Target, the Trigger factor C-terminal domain-containing protein from Candidatus Saccharibacteria: MVEDETRTVSAGAQTASFEEPDLTGLTQDQLIDLFVNNLVEEKGQNISETEKQQIADDLKDAVMTEILMSLPDYLVNKINDSFENGTASEEMIESVVEESGIDASKIAEKVMIKFRDDYLNNKEEM

Starting antibody Fv, numbered sequentially along each chain: VH: QVQLQESGPGLVKPSQTLSLTCSFSGFSYKETPLAAGWIRQPSGKGLEWLAHIRVHHRKKYNPSLKSRLTISKDTSKNQVSLKITSVTAADTAVYFCAHDKPPSRSFDYWGQGTLVTVSS VL: DIQMTQSTSSLSASVGDRVTITCRASQSINSYLNWYQQKPGKAVKLLIYYASNLQSGVPSRFSGSGSGTDYTLTISSLQQEDFATYFCQQGLLYPLTFGQGTKLEIK

Modelled complex:
């Protein structure tokens, strides 16, 4: 018997689709952190702030991986070069996303929804 | 099938910088992204995780060695590199690179390892 | 740091035996527990991830179980090629940490 007692207010997931309309690193990170906080509360597990941060890092990694895997090779190379020579910036990454035509916000939303489902159903702990 | 191969100097003198390279082959980076960690094993001892770098260049270091470690990658060469500064005899070990796989943080493909001896 | 303890450093068994190797974490690791096989002169091989998931290409005689702090790798019918050292590793928190290993000896 499952009981979710809990925080009736919270609400699951929310979000408004992550309300954030662009992929600024700072804004996206804040949305992911909020999403993970809500997710941990929904599941009701007692976990430390360090564990919560690790979960958030996993989600950030998953989102960025899907974005990079969705880009054509020459744009992936452009991003990789910028990190390797220290010139990477939020503006540069946003410019690459615009040039590619991919919908990075939609990719992130899809990854976050799948992550939520896996986390709440304990698939990673099978 | 992804293959990883470590390359290193074999012998390094104390106080020098140890440089290691991990080369990926047999893969499409769209299917196996260029991301790796370094793990070492001193003779007859257990495994110690040192660092990793992910596809999006996020880096993590073992805090016990953090100030001495630098991990980097060169995607045009399919290589991940580790530098360890100011080596001592305690850095003598077999060094492995391995592909890091979130979210389990398991290492699903490993190289064969390369022995590095720090000798005065 | 999360310390991983494999209480048995060496274990002897015969072909066909059921073998169990245990691993204990210093705190709950929520099934973020991976198992590896190491043979001399060969690349380390991932066997089990997330406590119980069999890695692709690993024989079905290997299985993993456990939760919280206590985890187990089981080989249901030991084969000649299973002579190796087995390590557990936690993936929950950095730094990632490994058990000391259990050497499985086969006659």
């Amino acid at each position: 018997m499952v009981e979710d007692e809990t925080r009736t207010v919270s609400a699951g997931a929310q979000t408004a689709s992550f309300e954030e309309p662009d992929l600024t690193g700072l804004t996206q990170d804040q949305l992911i952190d909020l999403f993970v906080n809500n997710l941990v509360e929904e599941k009701g597990q007692n976990i430390s702030e360090t564990e919560k941060q690790q979960i958030a890092d996993d989600l950030k990694d998953a989102v960025m991986t899907e974005i990079l895997m969705s880009l054509p090779d020459y744009l992936v190379n452009k991003i990789n070069d910028s990190f390797e020579n220290g010139t990477a910036s939020e503006e540069m990454i946003e410019s690459v996303v615009e040039e590619s035509g991919i919908d990075a916000s939609k990719i992130a939303e899809k990854v976050m929804i799948k992550f939520r489902d896996d986390y709440l159903n304990n698939k990673e702990e099978m | 099938q992804v293959q990883l191969q470590e390359s290193g100097p074999g012998l390094v003198k104390p106080s020098q910088t140890l440089s290691l390279t991990c080369s990926f082959s047999g893969f499409s980076y769209k299917e196996t992204p260029l991301a790796a960690g370094w793990i070492r094993q001193p003779s007859g001892k257990g495994l110690e995780w040192l660092a990793h770098i992910r596809v999006h260049h996020r880096k993590k270091y073992n805090p016990s060695l953090k100030s001495r470690l630098t991990i980097s990658k060169d995607t045009s060469k399919n290589q991940v590199s580790l530098k360890i500064t100011s080596v001592t005899a305690a850095d003598t070990a077999v060094y492995f690179c391995a592909h890091d796989k979130p979210p389990s943080r398991s290492f699903d493909y490993w190289g064969q390892g390369t022995l590095v001896t720090v000798s005065s | 740091d999360i310390q991983m303890t494999q209480s048995t450093s060496s274990l002897s068994a015969s072909v066909g035996d059921r073998v169990t190797i245990t691993c204990r974490a210093s705190q709950s690791i929520n099934s973020y527990l991976n198992w590896y096989q190491q043979k001399p002169g060969k690349a380390v091989k991932l066997l089990i991830y997330y406590a119980s998931n069999l890695q692709s290409g690993v024989p079905s005689r290997f299985s993993g179980s456990g939760s919280g702090t206590d985890y187990t790798l089981t080989i249901s019918s030991l084969q000649q090629e299973d002579f190796a050292t087995y390590f557990c590793q936690q993936g929950l928190l950095y730094p990632l940490t490994f058990g000391q290993g259990t050497k499985l000896e086969i006659k």

All structures and binding outcomes below were computed rather than measured.

## Design 1

The changes were H:Tyr29→Leu, H:His57→Asp and L:Ser31→Asn (H: and L: mark the heavy and light chains; target residues have no prefix). H:Tyr29 had rested on Val76, H:His57 had hydrogen-bonded to Asn80 and contacted Phe83 and Glu84, and L:Ser31 had no stable partner.

Predicted affinity went down, and the starting antibody remained the parent sequence. No reliable complex could be modelled. Repulsion between H:Asp57 and Glu84 was one plausible cause.

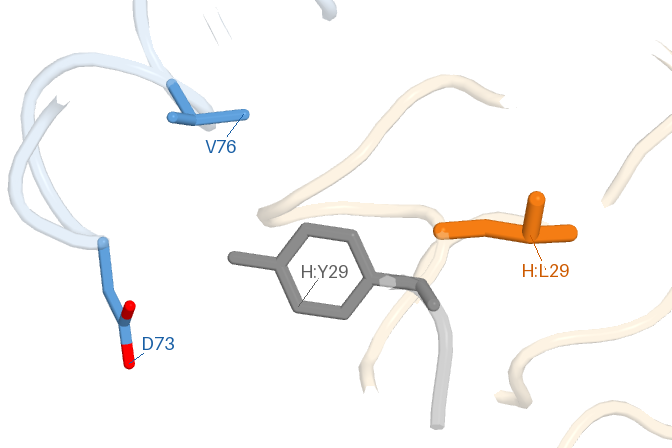
H:Tyr29→Leu near Asp73 and Val76, with the old side chain gray, the new one orange and target residues blue. Each close-up shows one of several predicted models, with close polar atoms joined by dashes; the text counts only contacts that most of the models share.

## Design 2

This design combined H:Val55→Tyr, H:Arg58→Lys and L:Asn30→Tyr. H:Val55 had contacted Leu68, H:Arg58 had formed a salt bridge with Asp61, and L:Asn30 had grazed Glu51.

Here the changes raised predicted binding, and all three were carried forward. H:Tyr55 covered Thr65, Leu68 and Met69, H:Lys58 kept the salt bridge, and L:Tyr30 lay along Gln45 to Ile47, hydrogen-bonding to the Asn46 backbone. Either ring may have helped by burying more surface.

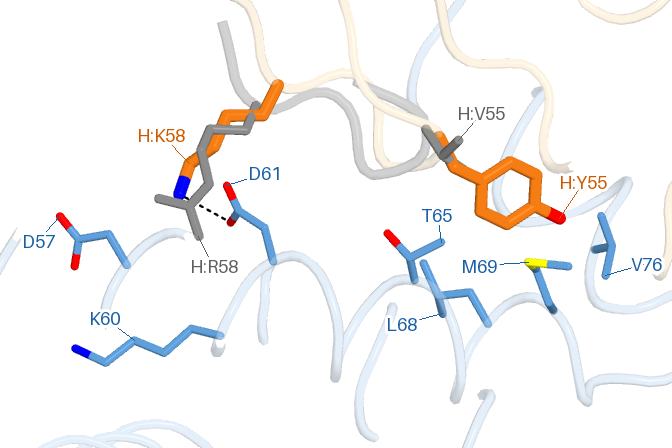
H:Val55→Tyr and H:Arg58→Lys with Asp61, Thr65, Leu68 and Met69.

## Design 3

L:Tyr30→Arg and L:Tyr32→Asn replaced two rings, the first lying along Gln45 to Ile47 and the second against Ile55 and Tyr119.

The predicted consequence was weakened binding, so neither was kept. L:Arg30 formed a salt bridge with Glu51, but L:Asn32 found no lasting partner and the antibody shifted. The new charge pair apparently could not replace the lost aromatic packing.

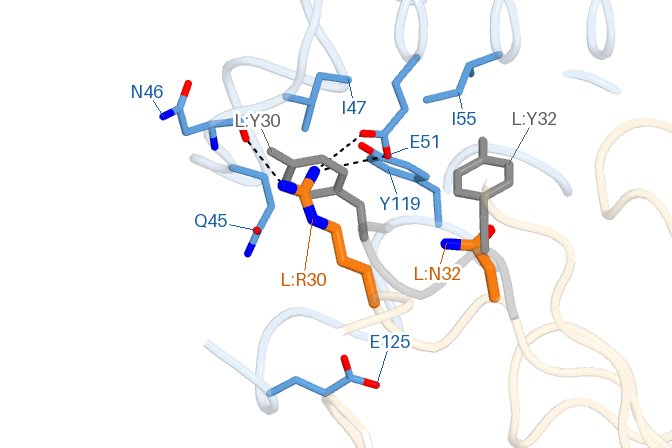
L:Tyr30→Arg and L:Tyr32→Asn with Gln45 to Ile47, Glu51, Ile55 and Tyr119.

## Design 4

H:Lys30→Glu was paired with H:His56→Lys. H:Lys30 had engaged the Asp73 carboxylate and the Leu71 backbone, while H:His56 had hydrogen-bonded to Asp61 and touched Met64.

The pair likely made the antibody a far looser binder than the parent sequence, by prediction, and was dropped. No dependable binding mode emerged. Glutamate may have repelled Asp73, and a flexible lysine may have substituted poorly for the compact histidine ring.

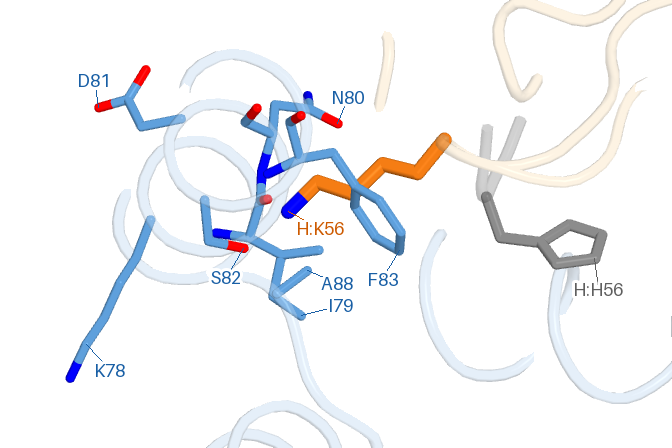
H:His56→Lys overlaid on the parent pose, with Lys78 to Phe83 and Ala88 drawn.

## Design 5

H:Thr32→Ile accompanied two reversions, H:Lys58→Arg and L:Tyr30→Asn. H:Thr32 had brushed Met69, H:Lys58 had paired with Asp61, and L:Tyr30 had covered Gln45 to Ile47.

The modelled complex was about as tight as with the parent sequence, which was retained. H:Ile32 made no consistent contact, H:Arg58 bridged Asp57 and Asp61, and L:Asn30 only skimmed the target. Either the L:Tyr30 ring contributed little, or the extra salt bridge offset its loss.

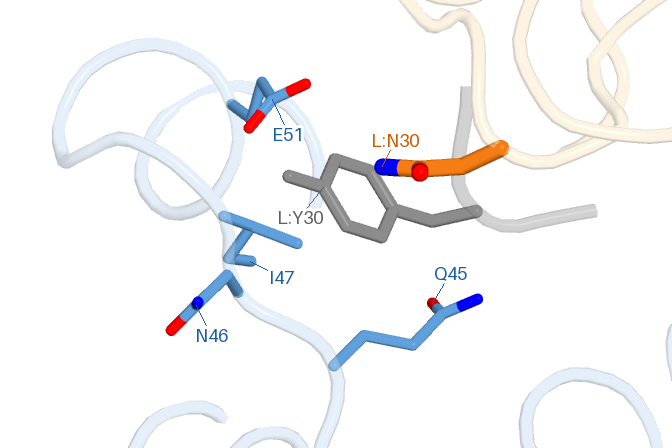
L:Tyr30→Asn with Gln45, Asn46, Ile47 and Glu51.

## Design 6

The changes were H:Tyr55→Val, H:His57→Gly and L:Tyr30→Asn. H:Tyr55 had covered Thr65, Leu68 and Met69, H:His57 had engaged Asn80 and Phe83, and L:Tyr30 had lain along Gln45 to Ile47.

With these in place, predicted binding fell sharply, and none was kept. The antibody could not be placed reliably. Because L:Asn30 had been tolerated in design 5, suspicion fell on the heavy chain, where glycine removed a hydrogen-bonding ring and may have loosened the loop.

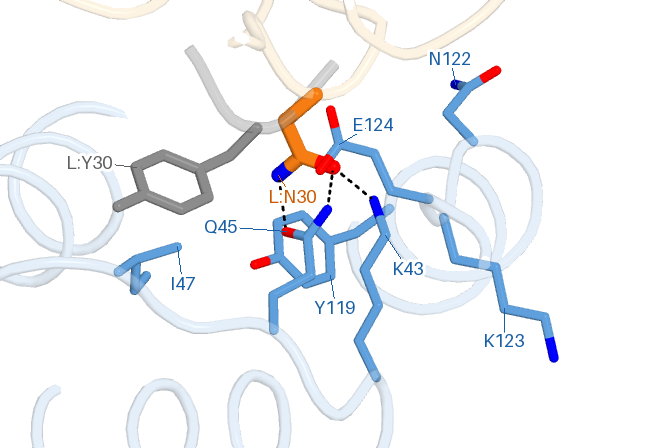
L:Tyr30→Asn with Lys43, Gln45, Ile47 and Tyr119.

## Design 7

H:Tyr55→Val, again removing the ring over Thr65, Leu68 and Met69, was combined with H:Arg105→Tyr in CDR-H3. The arginine had formed a salt bridge with Asp58 and a hydrogen bond to the Gln54 backbone.

Predicted affinity went up, and this design became the parent sequence. H:Val55 contacted Met64, while H:Tyr105 kept the backbone bond and lay against Asp58. H:Pro102 gained packing against Asp61 and the H:Ser104 backbone bonded to Asp58, although H:Lys58 lost its salt bridge. A better-seated CDR-H3 may have outweighed the lost charge pairs.

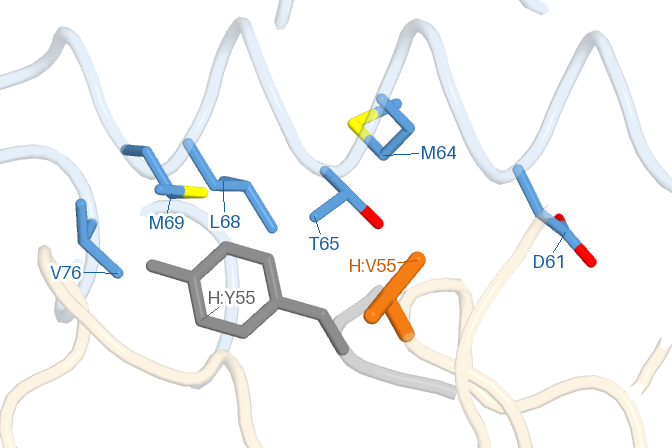
H:Tyr55→Val with Met64, Thr65, Leu68 and Met69.

## Design 8

This design carried H:Tyr105→Arg and L:Tyr32→Asn. H:Tyr105 had contacted Gln54 and Asp58, and L:Tyr32 had rested on Ile55.

Here the changes greatly lowered predicted binding and were discarded. H:Arg105 regained its Asp58 salt bridge, but L:Asn32 disengaged, the antibody moved, and H:Pro102 left Asp61 and Ala62. The resemblance to design 3 suggested that L:Tyr32 helped hold the orientation.

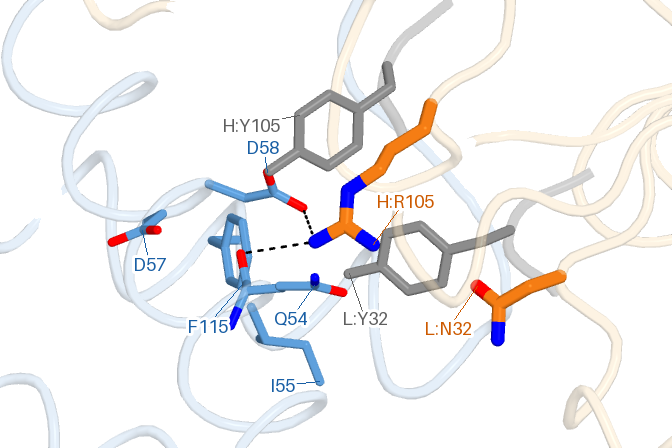
H:Tyr105→Arg and L:Tyr32→Asn with Gln54, Ile55 and Asp58.

## Design 9

The changes were H:Tyr29→Leu, H:Arg54→His and L:Tyr94→Ile. H:Tyr29 had contacted Val76 and Asn80, H:Arg54 had formed salt bridges with Asp58 and Asp61, and L:Tyr94 had held Gln54 through packing and a backbone hydrogen bond.

The computed consequence was greatly weakened binding, and the parent sequence stood. H:Leu29 lost contact, H:His54 hydrogen-bonded to Asp61 without either salt bridge, and L:Ile94 scarcely reached Gln54. CDR-H3 also lost hydrogen bonds to Gln54 and Asp58. A poorer grip on this acidic helix was the likely cause, though no single change could be blamed.

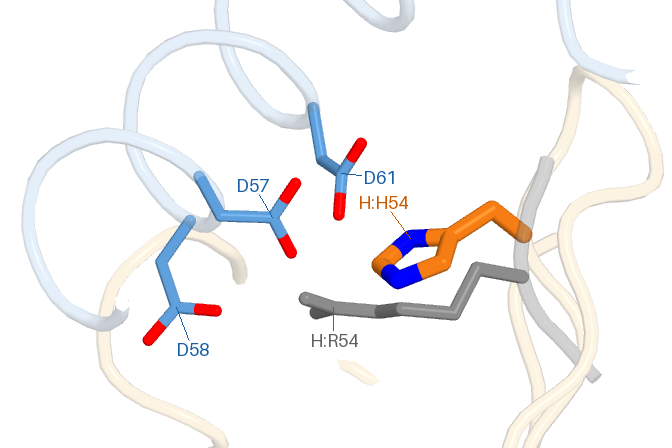
H:Arg54→His with Asp57, Asp58 and Asp61.

## Design 10

H:Tyr29→Val and H:Lys30→Met altered CDR-H1. The tyrosine had contacted Val76 and Asn80, whereas the lysine now only brushed Met69 and Leu71 to Asp73.

The pair was predicted to make the binder neither tighter nor looser than the parent sequence, and was not adopted. H:Val29 had no stable partner, and H:Met30 leaned on Asp73. Both original side chains therefore seemed dispensable, pointing to the other changes in designs 1 and 9.

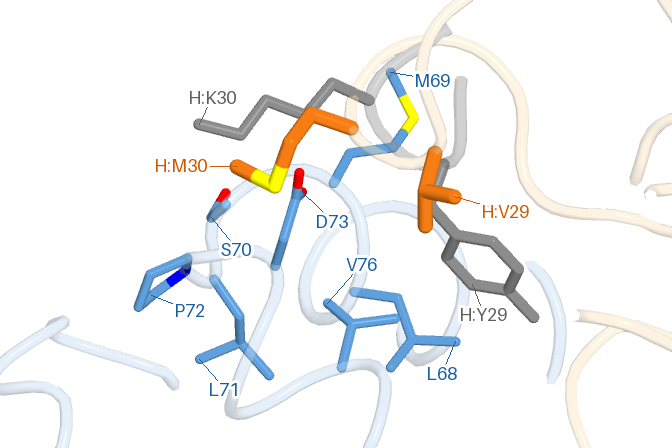
H:Lys30→Met and H:Tyr29→Val with Leu68 to Asp73 and Val76.

## Design 11

H:Ser104→Ala was combined with L:Tyr30→Asn. The serine had bonded to Asp58 through its backbone, and the tyrosine had contacted Gln45, Ile47 and the Asn46 backbone.

The resulting complex was predicted to be tighter than with the parent sequence, and both changes were carried forward. H:Ala104 kept the backbone bond, which needed no hydroxyl. L:Asn30 now hydrogen-bonded to Lys43 and Tyr119, and L:Tyr32 gained a hydrogen bond to Asp58. The same asparagine had made only glancing contacts in design 5, so any benefit probably depended on the surrounding sequence.

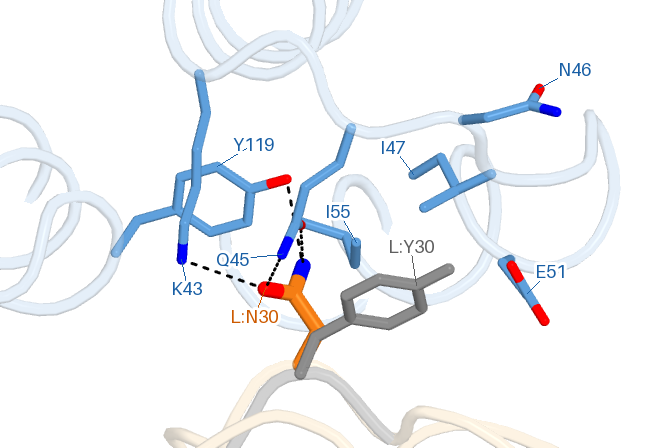
L:Tyr30→Asn with Lys43, Gln45 to Ile47 and Tyr119.

## Design 12

The changes were H:Lys60→His and H:Tyr105→Arg. H:Lys60 had no regular partner, while H:Tyr105 had lain against Gln54 and Asp58 and hydrogen-bonded to both backbones.

With these in place, predicted binding stayed level, and the parent sequence was kept. H:His60 remained unengaged and H:Arg105 bonded to the backbone and side chain of Gln54, while L:Asn30 lost both hydrogen bonds. Arginine appeared to be an adequate substitute with L:Tyr32 present.

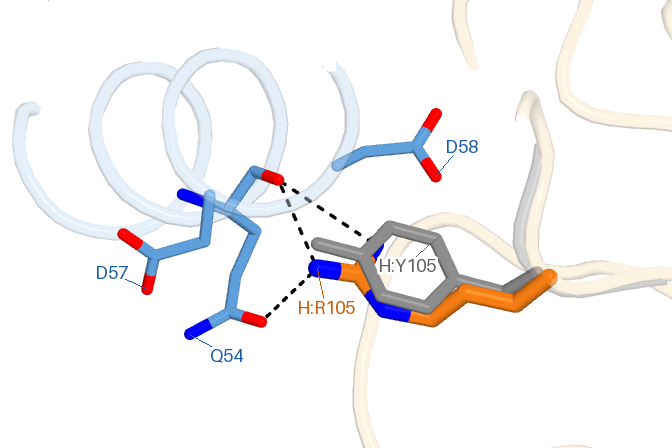
H:Tyr105→Arg with Gln54, Asp57 and Asp58.

## Design 13

H:Lys58→Arg and H:Lys60→His replaced two CDR-H2 lysines, neither of which had a persistent contact in the parent sequence.

Predicted affinity was flat, and neither change was kept. H:Arg58 formed a salt bridge with Asp61, and H:His60 stayed free. The bridge may have added little because H:Arg54 and H:His56 already engaged that carboxylate.

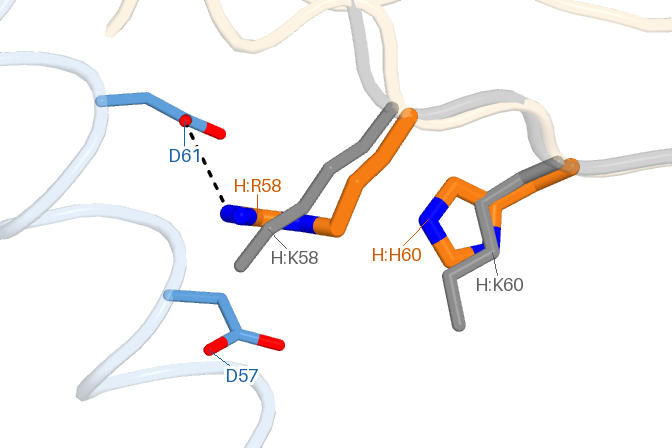
H:Lys58→Arg and H:Lys60→His with Asp57 and Asp61.

## Design 14

This design paired H:Tyr29→Pro with H:Tyr105→Arg. The first tyrosine had rested on Asp73 and Val76, and the second on Gln54 and Asp58.

Here the changes kept predicted binding steady and were not carried forward. H:Pro29 only grazed Asp73, and H:Arg105 again hydrogen-bonded to Gln54. This supported the inference that neither ring was essential.

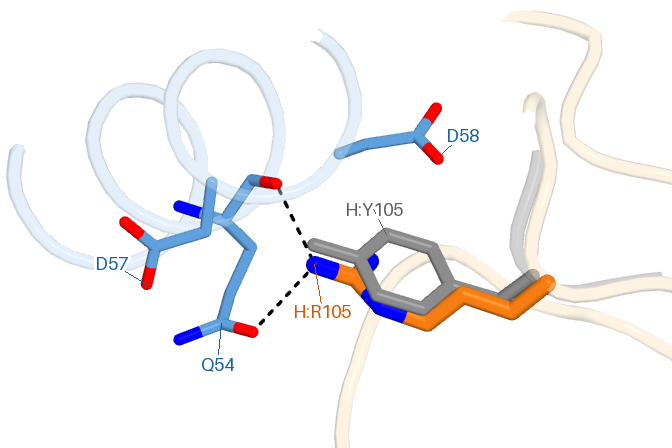
H:Tyr105→Arg beside Gln54, Asp57 and Asp58.

## Design 15

The changes were H:Tyr105→Leu and L:Tyr32→Arg. H:Tyr105 had bonded to the Gln54 and Asp58 backbones, while L:Tyr32 had packed against Ile55 and hydrogen-bonded to Asp58.

The predicted consequence was much weaker binding, and both were rejected. H:Leu105 touched Asp58 without hydrogen bonds, L:Arg32 merely skimmed Ile55, Phe115 and Tyr119, and the antibody shifted. Leucine's lack of a side-chain donor and the missing ring over Ile55 may both have contributed.

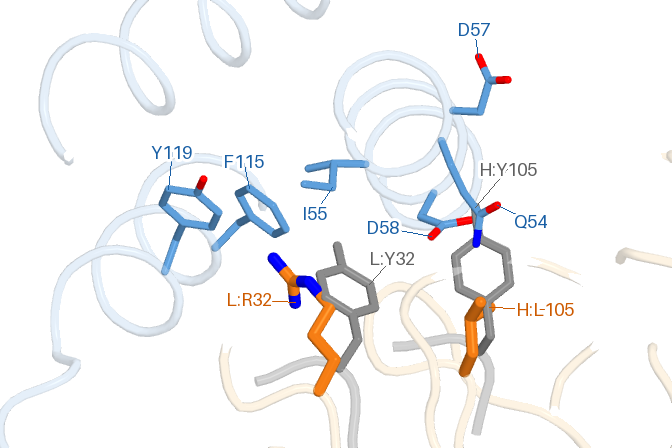
L:Tyr32→Arg and H:Tyr105→Leu with Gln54, Ile55, Asp58, Phe115 and Tyr119.

## Final sequence and target preferences

The best sequence overall was design 11: VH: QVQLQESGPGLVKPSQTLSLTCSFSGFSYKETPLAAGWIRQPSGKGLEWLAHIRVHHKKKYNPSLKSRLTISKDTSKNQVSLKITSVTAADTAVYFCAHDKPPAYSFDYWGQGTLVTVSS VL: DIQMTQSTSSLSASVGDRVTITCRASQSINSYLNWYQQKPGKAVKLLIYYASNLQSGVPSRFSGSGSGTDYTLTISSLQQEDFATYFCQQGLLYPLTFGQGTKLEIK

It differed from the start by H:Arg58→Lys, H:Ser104→Ala and H:Arg105→Tyr. Its interface was modelled with confidence, and its predicted binding was far better.

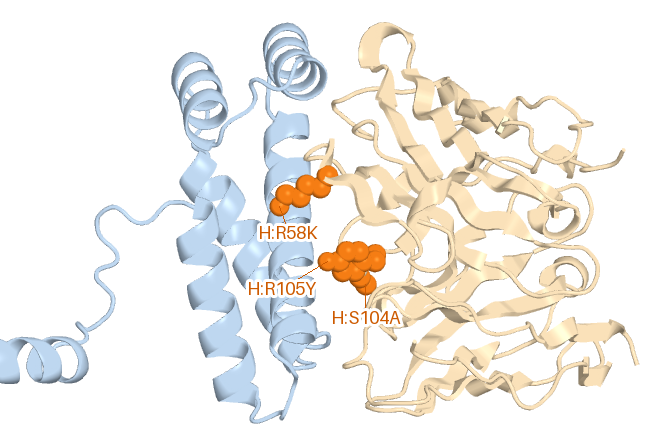
The final complex, with the target pale blue, the binder pale orange and side chains that differ from the start as orange spheres.

Because changes always came in groups, preferences at single positions remained inferences. The predictions favored a binder that met the acidic helix around Gln54, Asp58 and Asp61 with hydrogen-bond donors and close packing. This meant a cationic arginine at H:54, histidine at H:56, a small residue at H:104 with its backbone bonded to Asp58, and tyrosine or arginine at H:105. They also favored tyrosine at L:32 over Ile55, tyrosine at L:94 against Gln54, and histidine at H:57 beside Asn80 and Phe83. Nonpolar H:Pro33 and H:Val55 covered the patch formed by Met64, Leu68 and Met69, while polar L:Asn30 reached Lys43 and Tyr119.

Positions H:29, H:58 and H:60 tolerated substitution, and extra salt bridges brought no reliable predicted gain. The predictions argued against removing the ring at L:32 or H:57, giving up the donor at H:105 or the arginine at H:54, and placing acidic side chains near Asp73 or Glu84.